Reshaping an antibody against UPF0102 protein EBY01_01215

The starting design was an antibody Fv, with a heavy chain (HC) and a light chain (LC), set against UPF0102 protein EBY01_01215 from an Actinomycetota bacterium. All structures and outcomes here are model predictions, and experiments might show something different.

Target sequence: MPQFLHHHPLVAKSDKAALLGILGEQLAESYLTHRHYRVIERNWRGVHGEIDLVVTAPDGELVIVEVKARSSGRFGDAIEAIDAEKMRRLHLLARQWCIEHAIRMEYRIDVITLDNFSLPKISHRVGLKS

Starting design: VH: QVQLQESGPGLVAPSQSLSITCTVSGFSLSNYAVNWVRQPPGKGLEWLGMINLFGQTYYNSALKSRLSISKDNSKSQVFLKMNSLHTDDTARYYCARLGTSQSSYWGQGTTLTVSS VL: DIVLTQSPASLSASVGETVTITCRASGNIEGFLAWYQQKQGKSPQLLVYYAKYLVDGVPSRFSGSGSGTQYSLKINSLQPDDFGSYYCQHFYDPPYTFGGGTKLEIK

Predicted complex (target, then binder):
Amino acid sequence: MPQFLHHHPLVAKSDKAALLGILGEQLAESYLTHRHYRVIERNWRGVHGEIDLVVTAPDGELVIVEVKARSSGRFGDAIEAIDAEKMRRLHLLARQWCIEHAIRMEYRIDVITLDNFSLPKISHRVGLKS
Amino acid sequence: QVQLQESGPGLVAPSQSLSITCTVSGFSLSNYAVNWVRQPPGKGLEWLGMINLFGQTYYNSALKSRLSISKDNSKSQVFLKMNSLHTDDTARYYCARLGTSQSSYWGQGTTLTVSS
Amino acid sequence: DIVLTQSPASLSASVGETVTITCRASGNIEGFLAWYQQKQGKSPQLLVYYAKYLVDGVPSRFSGSGSGTQYSLKINSLQPDDFGSYYCQHFYDPPYTFGGGTKLEIK
């Protein structure tokens, strides 16, 4: 068993993307908790998709967090962008989560972008407009 | 596994107060709202109120002046209080984790009889 | 407050029949509606969430539909286990009111 793991270092493209996604979410969570955000929900599934993280900011504001992990600079701008359709789905998901939890306070949407190449860089975009 | 269990007095005299405790397990009260619902004998379901994960409360508008909901997250308990009881308050009282998502969880309910 | 008007209040039907229960909201609830089944002496059980999605394990002969202010629960090919009471409830804004209920009885 261990010998097979040592001799098969190649990770399939789909497996690499999945691993980068997991690492991205973990790193985003660590980034946020070090800045005194509190995690409420992880990977919440609604009818319109999934919310990566639901947190409260240090001031108590409710924040819906989308995590974007870049695999390489080749796709950086396209991967970092959140198009209007994705923003619409995030708002639908945020609304569903709030209604399901009987929350009437306003929320904001943040995006955390991570470059996981060899020296991870974190970009935290706060309060994206609809 | 998610469970909710109600504990209450069973029999109370008119004009007195009701206190019911909901003990939850399998989930955190800091992550989910809990609702209170009652059902008089032979009648339909009536939503009484709820407390959300932040401790905000919402009440049935007709009953709001008599209702109080609170919780203790560390004890996994939600409390329902109702003042100025009348015989029409005779019902089975449920606590429940409700929502528009894939599941709902109800306690077995506890019966309150208001009688002199 | 949003009021849910459920109809009919009671219904007699035979095994094998198809029935439809309606729930009308006094204002737009945007699909934030659930359907419950309650057997005598038991707690309610969720059948349908967000107006049209079946809970896992609910038979496909149940279907929910509707939008805005008009919602329906349809039960095709009734089985003996389907008799009981049915309730709609909305989750648009508190108060999260219930419909008045529909008692489905075997003929």

Residues are numbered sequentially along each chain, without an antibody numbering scheme. The antibody sat over a target helix, running through Arg95 to His101, and the loop after it. HC Leu53 and Phe54 covered a largely hydrophobic target patch of Ile40, Thr56, His101, Ile103 and Met105, while HC Met50, Asn52 and Tyr58 gathered around target Ala102. Along the helix, LC Glu30 formed a salt bridge with target Arg95, LC Phe32 and Tyr96 met target Ile99, and HC Ser101 hydrogen-bonded to target Glu100. LC Tyr50 and Tyr53 rested on target Val47. Each mutant was made from, and compared with, the best design so far, called the baseline.

1. The first mutant combined HC p.Gly99Leu with LC p.Tyr92Leu. The glycine had grazed target Glu100, and the tyrosine had brushed target Arg95 and Ile99. The pair was predicted to be helpful and became the baseline. Both leucines kept the same faint contacts, while HC Ser101 lost its hydrogen bond to target Glu100 and LC Phe32 left target Gln96. These contacts did not explain the gain, and neither substitution could be credited alone.

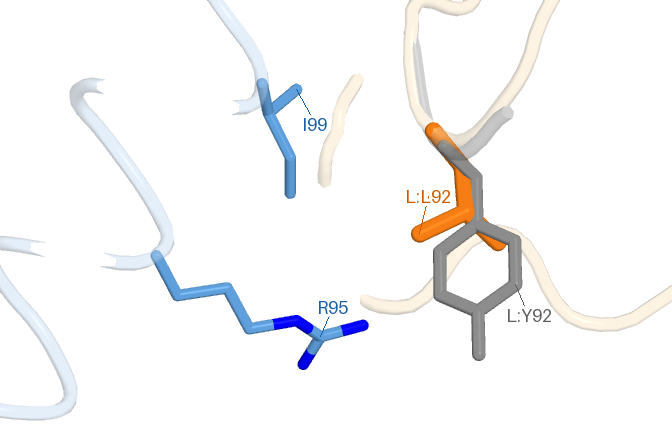
LC p.Tyr92Leu is shown with the old side chain in gray, the new one in orange, and target Arg95 and Ile99 in blue. Only one of the repeated predictions is pictured each time, with dashes for its possible hydrogen bonds; the text follows the consensus of the predictions, so the two can differ.

2. Next came HC p.Leu53Trp with LC p.Phe91Leu. In the baseline, the leucine lay against target Ile40, Trp97 and Ile103, and the phenylalanine against target Ile99. This mutant came out far behind in the prediction and was dropped. It could not be placed reliably on the target, so its contacts were unknown. Tryptophan may have been too bulky for the patch, though the LC substitution could also have contributed.

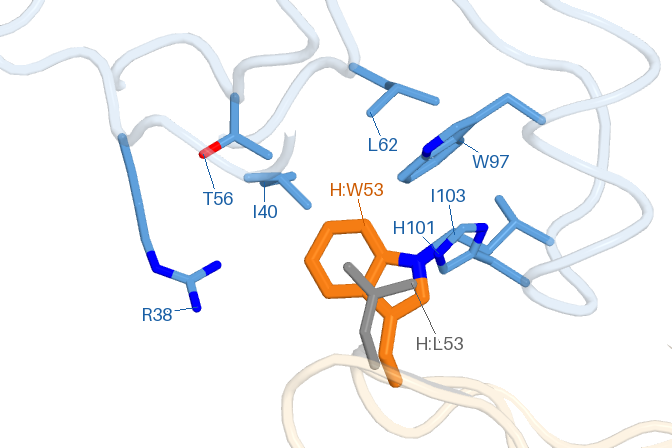
HC p.Leu53Trp is shown among target residues including Ile40, Trp97, His101 and Ile103.

3. HC p.Gln102Arg and LC p.Tyr53Lys replaced a glutamine that skimmed target Arg45 and a tyrosine that leaned on target Val47. Together they were predicted to be harmless, with no gain, and the baseline stood. The arginine brought its positive charge near that of target Arg45, and the lysine found no lasting partner. Both looked unfavorable, so the result suggested that this part of the interface was forgiving.

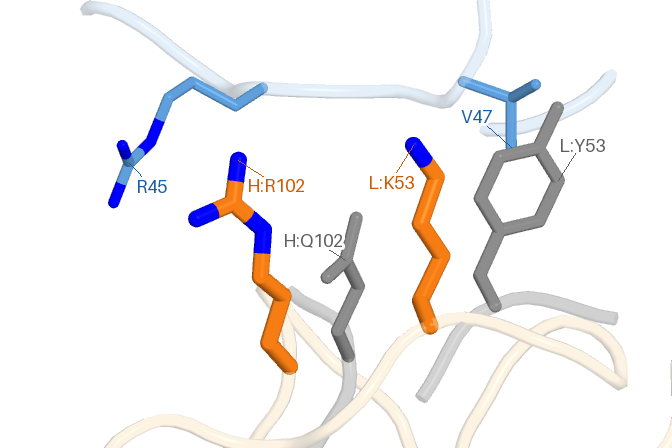
HC p.Gln102Arg and LC p.Tyr53Lys appear with target Arg45 and Val47.

4. LC p.Phe32Tyr added a hydroxyl to a ring that rested on target Arg95 and Ile99. The mutant came out level in the prediction and was not kept. Of those partners, the tyrosine retained only Ile99. Elsewhere, HC Leu99 settled against target Glu100, and HC Gln102 hydrogen-bonded to the backbone of target Arg45. Either ring seemed able to cover the isoleucine.

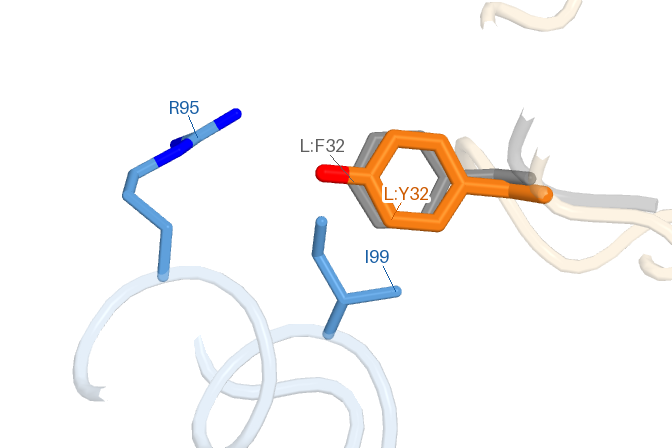
LC p.Phe32Tyr is shown beside target Arg95 and Ile99.

5. HC p.Asn52Glu was paired with HC p.Gln102Arg. The asparagine had hydrogen-bonded to the backbone of target Ala102, and the glutamine had only just reached target Arg45. The prediction put this mutant ahead, and both substitutions were carried forward. The glutamate traded the hydrogen bond for contact with target Ile103, the arginine again sat near target Arg45, and HC Thr100 came to rest on target His101. Closer packing around the end of the helix may have helped, but neither substitution had been tested alone.

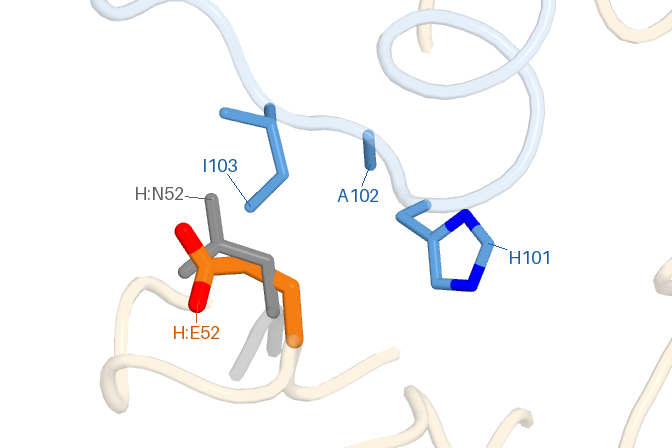
HC p.Asn52Glu appears with target His101, Ala102 and Ile103.

6. HC p.Tyr32His replaced a tyrosine that hydrogen-bonded to target Glu41. It was predicted to be neutral, leaving the baseline unchanged. The histidine made no stable contact with the target. LC Tyr49 gained a hydrogen bond to target Gln96, while LC Tyr50 lost its bond to target Glu100 and HC Thr100 left target His101. The bond to Glu41 was apparently dispensable, or its loss was offset.

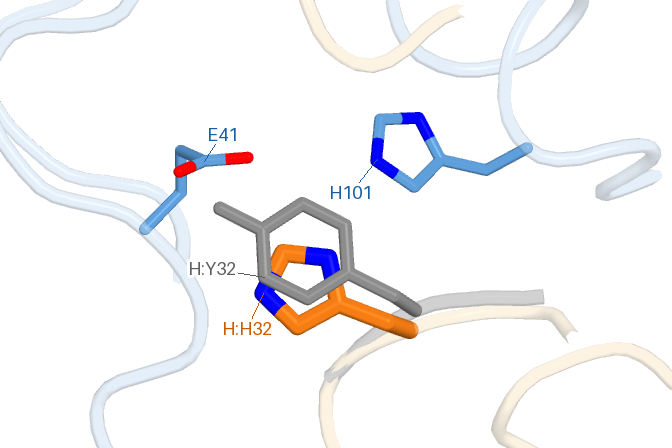
HC p.Tyr32His is shown with target Glu41 and His101.

7. LC p.Phe32Tyr was tried again on the newer baseline, where the phenylalanine lay against only target Ile99. It again came out about even in the prediction and was set aside. The tyrosine preserved that contact, although LC Tyr50 let go of target Gln96 and Glu100. The added hydroxyl seemed to offer nothing in either background.

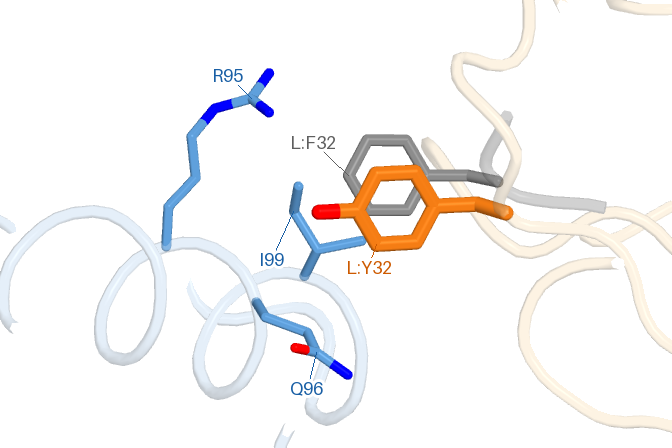
LC p.Phe32Tyr appears alongside target Arg95, Gln96 and Ile99.

8. LC p.Tyr96Arg changed a residue that hydrogen-bonded to the backbone of target Ile99. This single substitution was predicted to be helpful and entered the baseline. The arginine bonded to the backbones of both target Ile99 and Glu100. HC Thr100 also gained contact with that glutamate, while LC Tyr50 lost its contacts with target Gln96 and Glu100. The last turn of a helix exposes carbonyl oxygens, and a long, positive side chain rich in hydrogen-bond donors probably suited them better than a lone hydroxyl.

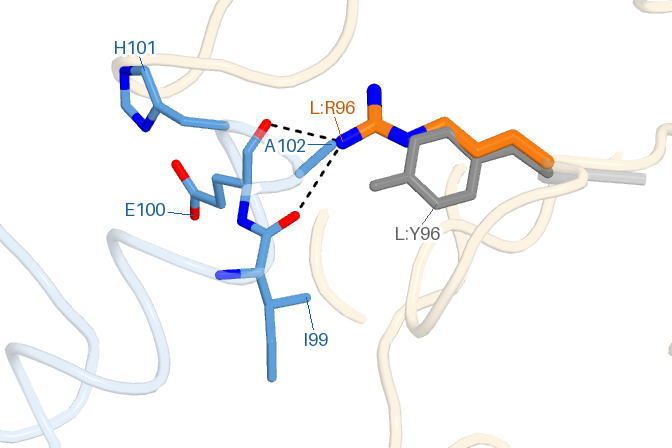
LC p.Tyr96Arg is shown with target Ile99, Glu100, His101 and Ala102.

9. HC p.Glu52Asn restored the original residue, alongside LC p.Phe91Ser. The glutamate had lain against target Ile103, and the phenylalanine by now only grazed target Ile99 and Glu100. The prediction was essentially unchanged, so the baseline stayed. The asparagine regained its bond to the backbone of target Ala102, HC Tyr58 also engaged that alanine, and the serine brushed target Ile99. HC position 52 appeared to have alternative ways of holding this loop, which cast doubt on the glutamate as the sole source of the earlier gain.

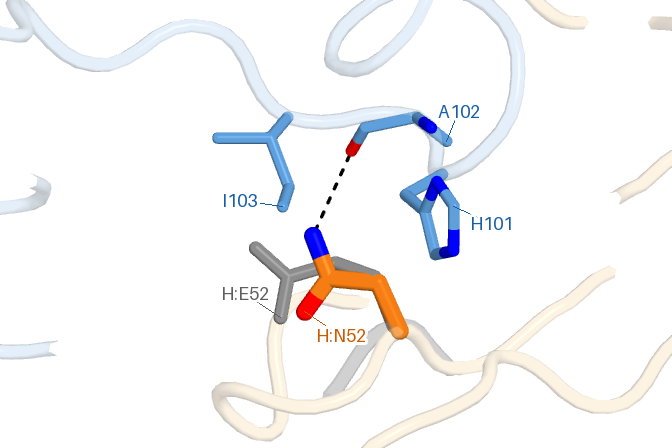
HC p.Glu52Asn is shown beside target His101, Ala102 and Ile103.

10. HC p.Leu53Gln and LC p.Tyr53Gln put glutamine in each chain. The leucine had touched target Ile40, His101 and Ile103, and the tyrosine target Val47. Predicted to be harmless but no better, the pair was not retained. HC Gln53 hydrogen-bonded to target His101 and stayed against Ile103, while LC Gln53 scarcely reached target Val47. HC Tyr32 and Tyr58 picked up contacts with target His101 and Ala102, respectively, and HC Glu52 left target Ile103. The new interactions may have made up for lost hydrophobic contact.

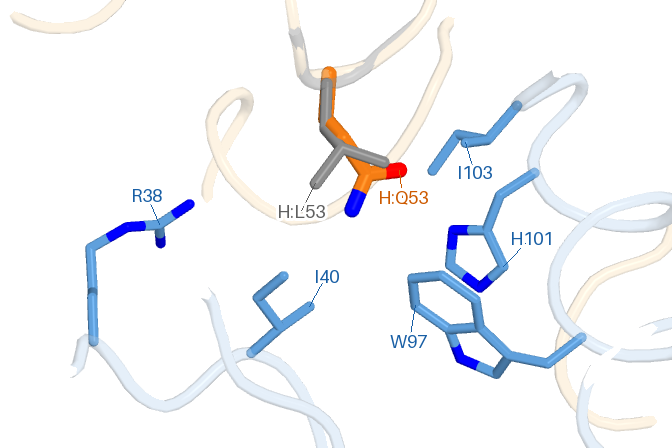
HC p.Leu53Gln appears among target Arg38, Ile40, Trp97, His101 and Ile103.

11. HC p.Arg102Lys exchanged the arginine that sat close to target Arg45. The mutant tied with the baseline in the prediction and was not adopted. The lysine had no persistent target contact, and LC Tyr50 recovered its contacts with target Gln96 and Glu100. Since separating the like charges brought no benefit, their repulsion was probably mild.

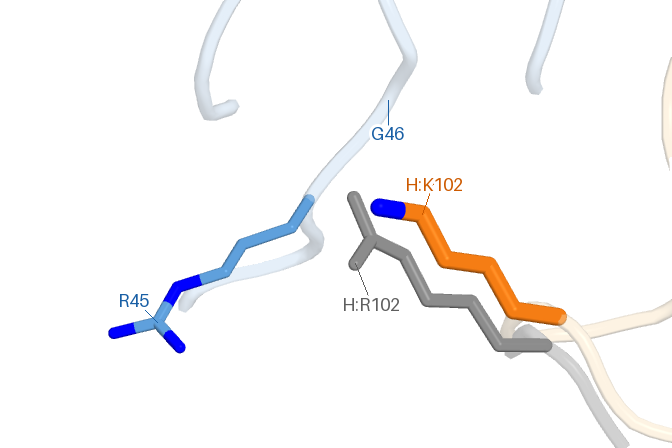
HC p.Arg102Lys is shown with target Arg45 and Gly46.

12. LC p.Phe91Ser, now alone, removed a ring that lightly touched target Ile99 and Glu100. It was predicted to be harmless, and the baseline held. The serine remained at the fringe of target Ile99, suggesting that the ring contributed little here. This also implied that the reversal at HC position 52 in mutant 9 had been roughly neutral in itself.

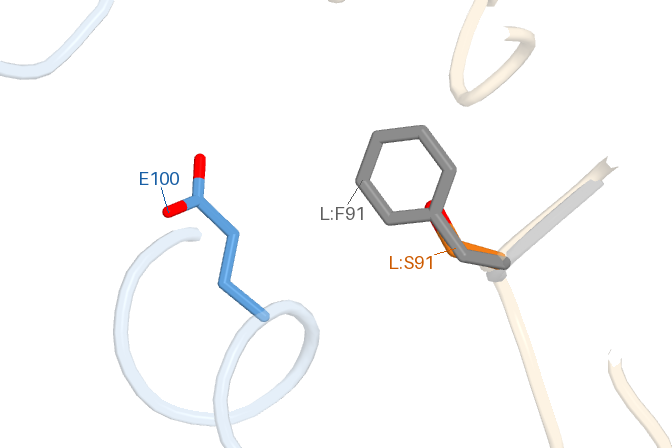
LC p.Phe91Ser appears with target Glu100.

13. LC p.Tyr53Phe came with LC p.Leu92Phe. The tyrosine had rested on target Val47, and the leucine had skimmed target Arg95 and Ile99. This mutant came out neither ahead nor behind in the prediction and was passed over. LC Phe53 stayed on the valine, so the hydroxyl seemed unnecessary, and LC Phe92 made fuller contact with the isoleucine. HC Leu53 reached target Trp97, and HC Tyr58 bonded to the backbone of target Ala102. Why the added contacts brought no gain was unclear.

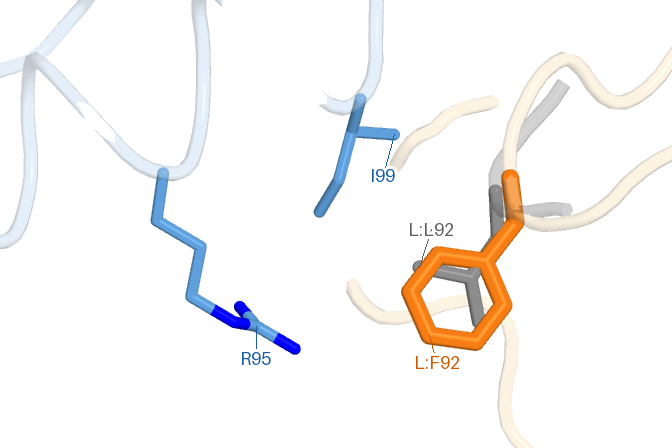
LC p.Leu92Phe is shown beside target Arg95 and Ile99.

14. HC p.Leu53Phe and LC p.Tyr50Trp enlarged a leucine that touched target Ile40, His101 and Ile103 and a tyrosine that touched target Val47. The combination was predicted to be harmful and was discarded. Both new rings kept those partners, with the phenylalanine adding target Trp97 and the tryptophan adding target His48, but HC Thr100 lost contact with target Glu100. As in mutant 2, an aromatic ring at HC position 53 may have fitted poorly, although the LC substitution could again have been responsible.

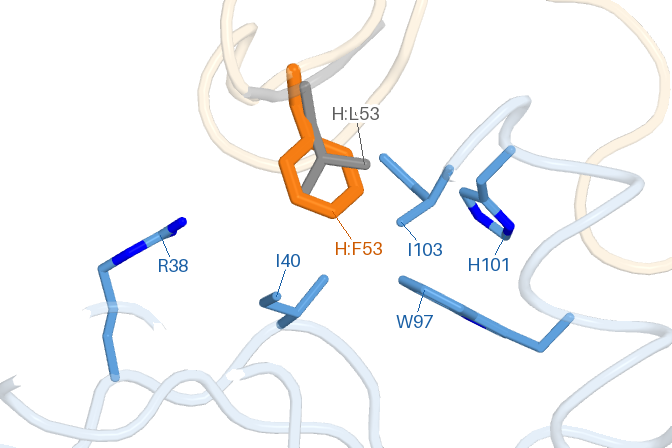
HC p.Leu53Phe is shown among target Arg38, Ile40, Trp97, His101 and Ile103.

15. HC p.Thr100Tyr replaced a threonine nestled against target Glu100 and His101. The predicted effect was neutral, and the threonine stayed. The tyrosine kept only the glutamate contact, while LC Tyr50 settled onto target Gln96. There seemed to be room for a larger side chain here, but no reward for it.

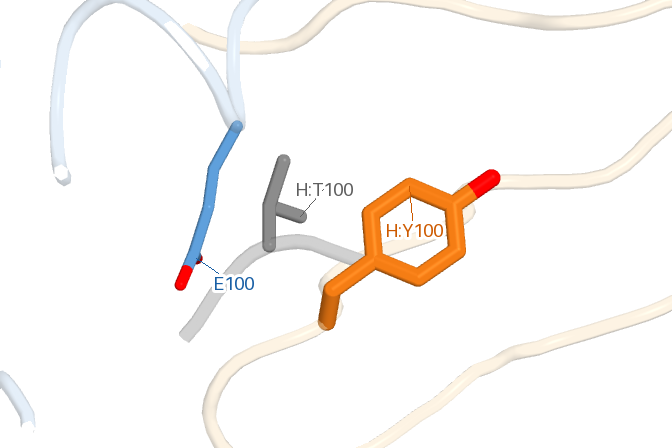
HC p.Thr100Tyr appears with target Glu100, with the old binder laid onto the new pose.

16. HC p.Leu53Met was combined with HC p.Ser101Arg. The leucine had covered target Ile40, His101 and Ile103, while the serine had only brushed target Glu41, Trp44 and Glu100. The mutant came out level in the prediction and was not carried forward. The methionine kept the leucine's partners and added target Trp97. The arginine formed a salt bridge with target Glu41, hydrogen-bonded to the backbone of target Arg42, and bonded through its own backbone to target Glu100. The cost of ordering flexible side chains and stripping water from charges may have cancelled these additions.

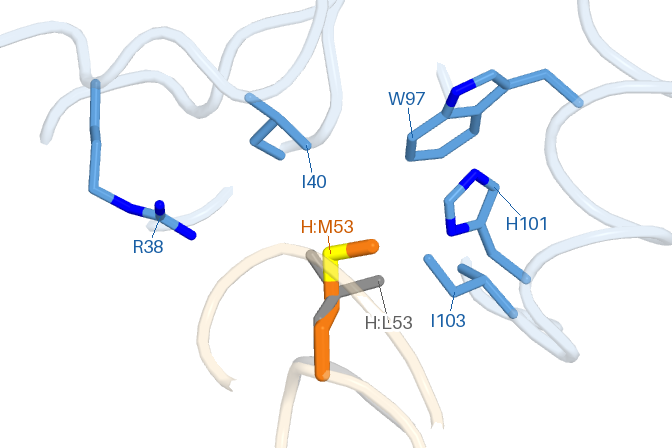
HC p.Leu53Met appears with target Arg38, Ile40, Trp97, His101 and Ile103.

The best design overall was mutant 8, carrying HC p.Asn52Glu, p.Gly99Leu and p.Gln102Arg together with LC p.Tyr92Leu and p.Tyr96Arg. It came out far ahead of the starting design in the prediction, and its interface was modelled with confidence. Some unchanged residues had also found new partners: HC Ser30 and Asn31 hydrogen-bonded to target Arg38, and LC Asp93 formed a salt bridge with target Arg104.

Final design: VH: QVQLQESGPGLVAPSQSLSITCTVSGFSLSNYAVNWVRQPPGKGLEWLGMIELFGQTYYNSALKSRLSISKDNSKSQVFLKMNSLHTDDTARYYCARLLTSRSSYWGQGTTLTVSS VL: DIVLTQSPASLSASVGETVTITCRASGNIEGFLAWYQQKQGKSPQLLVYYAKYLVDGVPSRFSGSGSGTQYSLKINSLQPDDFGSYYCQHFLDPPRTFGGGTKLEIK

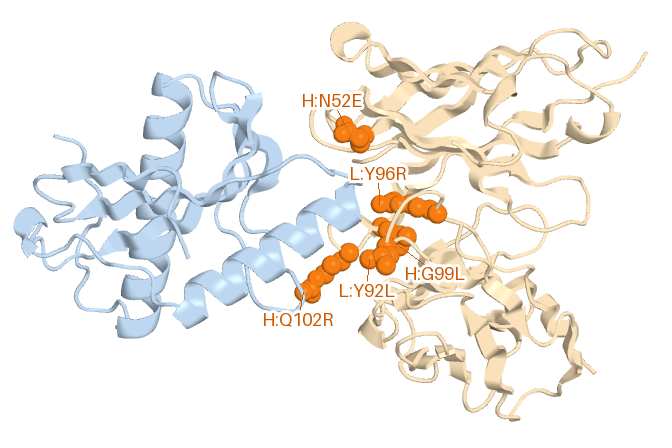
The whole final complex is shown with the target in pale blue, the binder in pale orange, and the side chains that differ from the start as orange spheres.

For this target, the predictions favored a binder that held the end of the helix and covered the hydrophobic patch beside it. The clearest preference was for arginine at LC 96, donating hydrogen bonds to the backbone of target Ile99 and Glu100. HC Leu53 and Phe54 covered the patch around target Ile103, and either phenylalanine or tyrosine served at LC 32 against target Ile99. Acidic residues at LC 30 and 93 matched target Arg95 and Arg104, though these, like HC Phe54, were never varied. The leucines at HC 99 and LC 92 were favored as a pair, as were HC Glu52 and Arg102.

The predictions tolerated flexible glutamine or methionine at HC 53, and a range of side chains at LC 53. They disfavored both mutants with an aromatic ring at HC 53, making that the first thing to avoid, with caution also due for the accompanying LC Leu91 and Trp50. Extra contacts, even a new salt bridge, were not in themselves enough to improve predicted binding.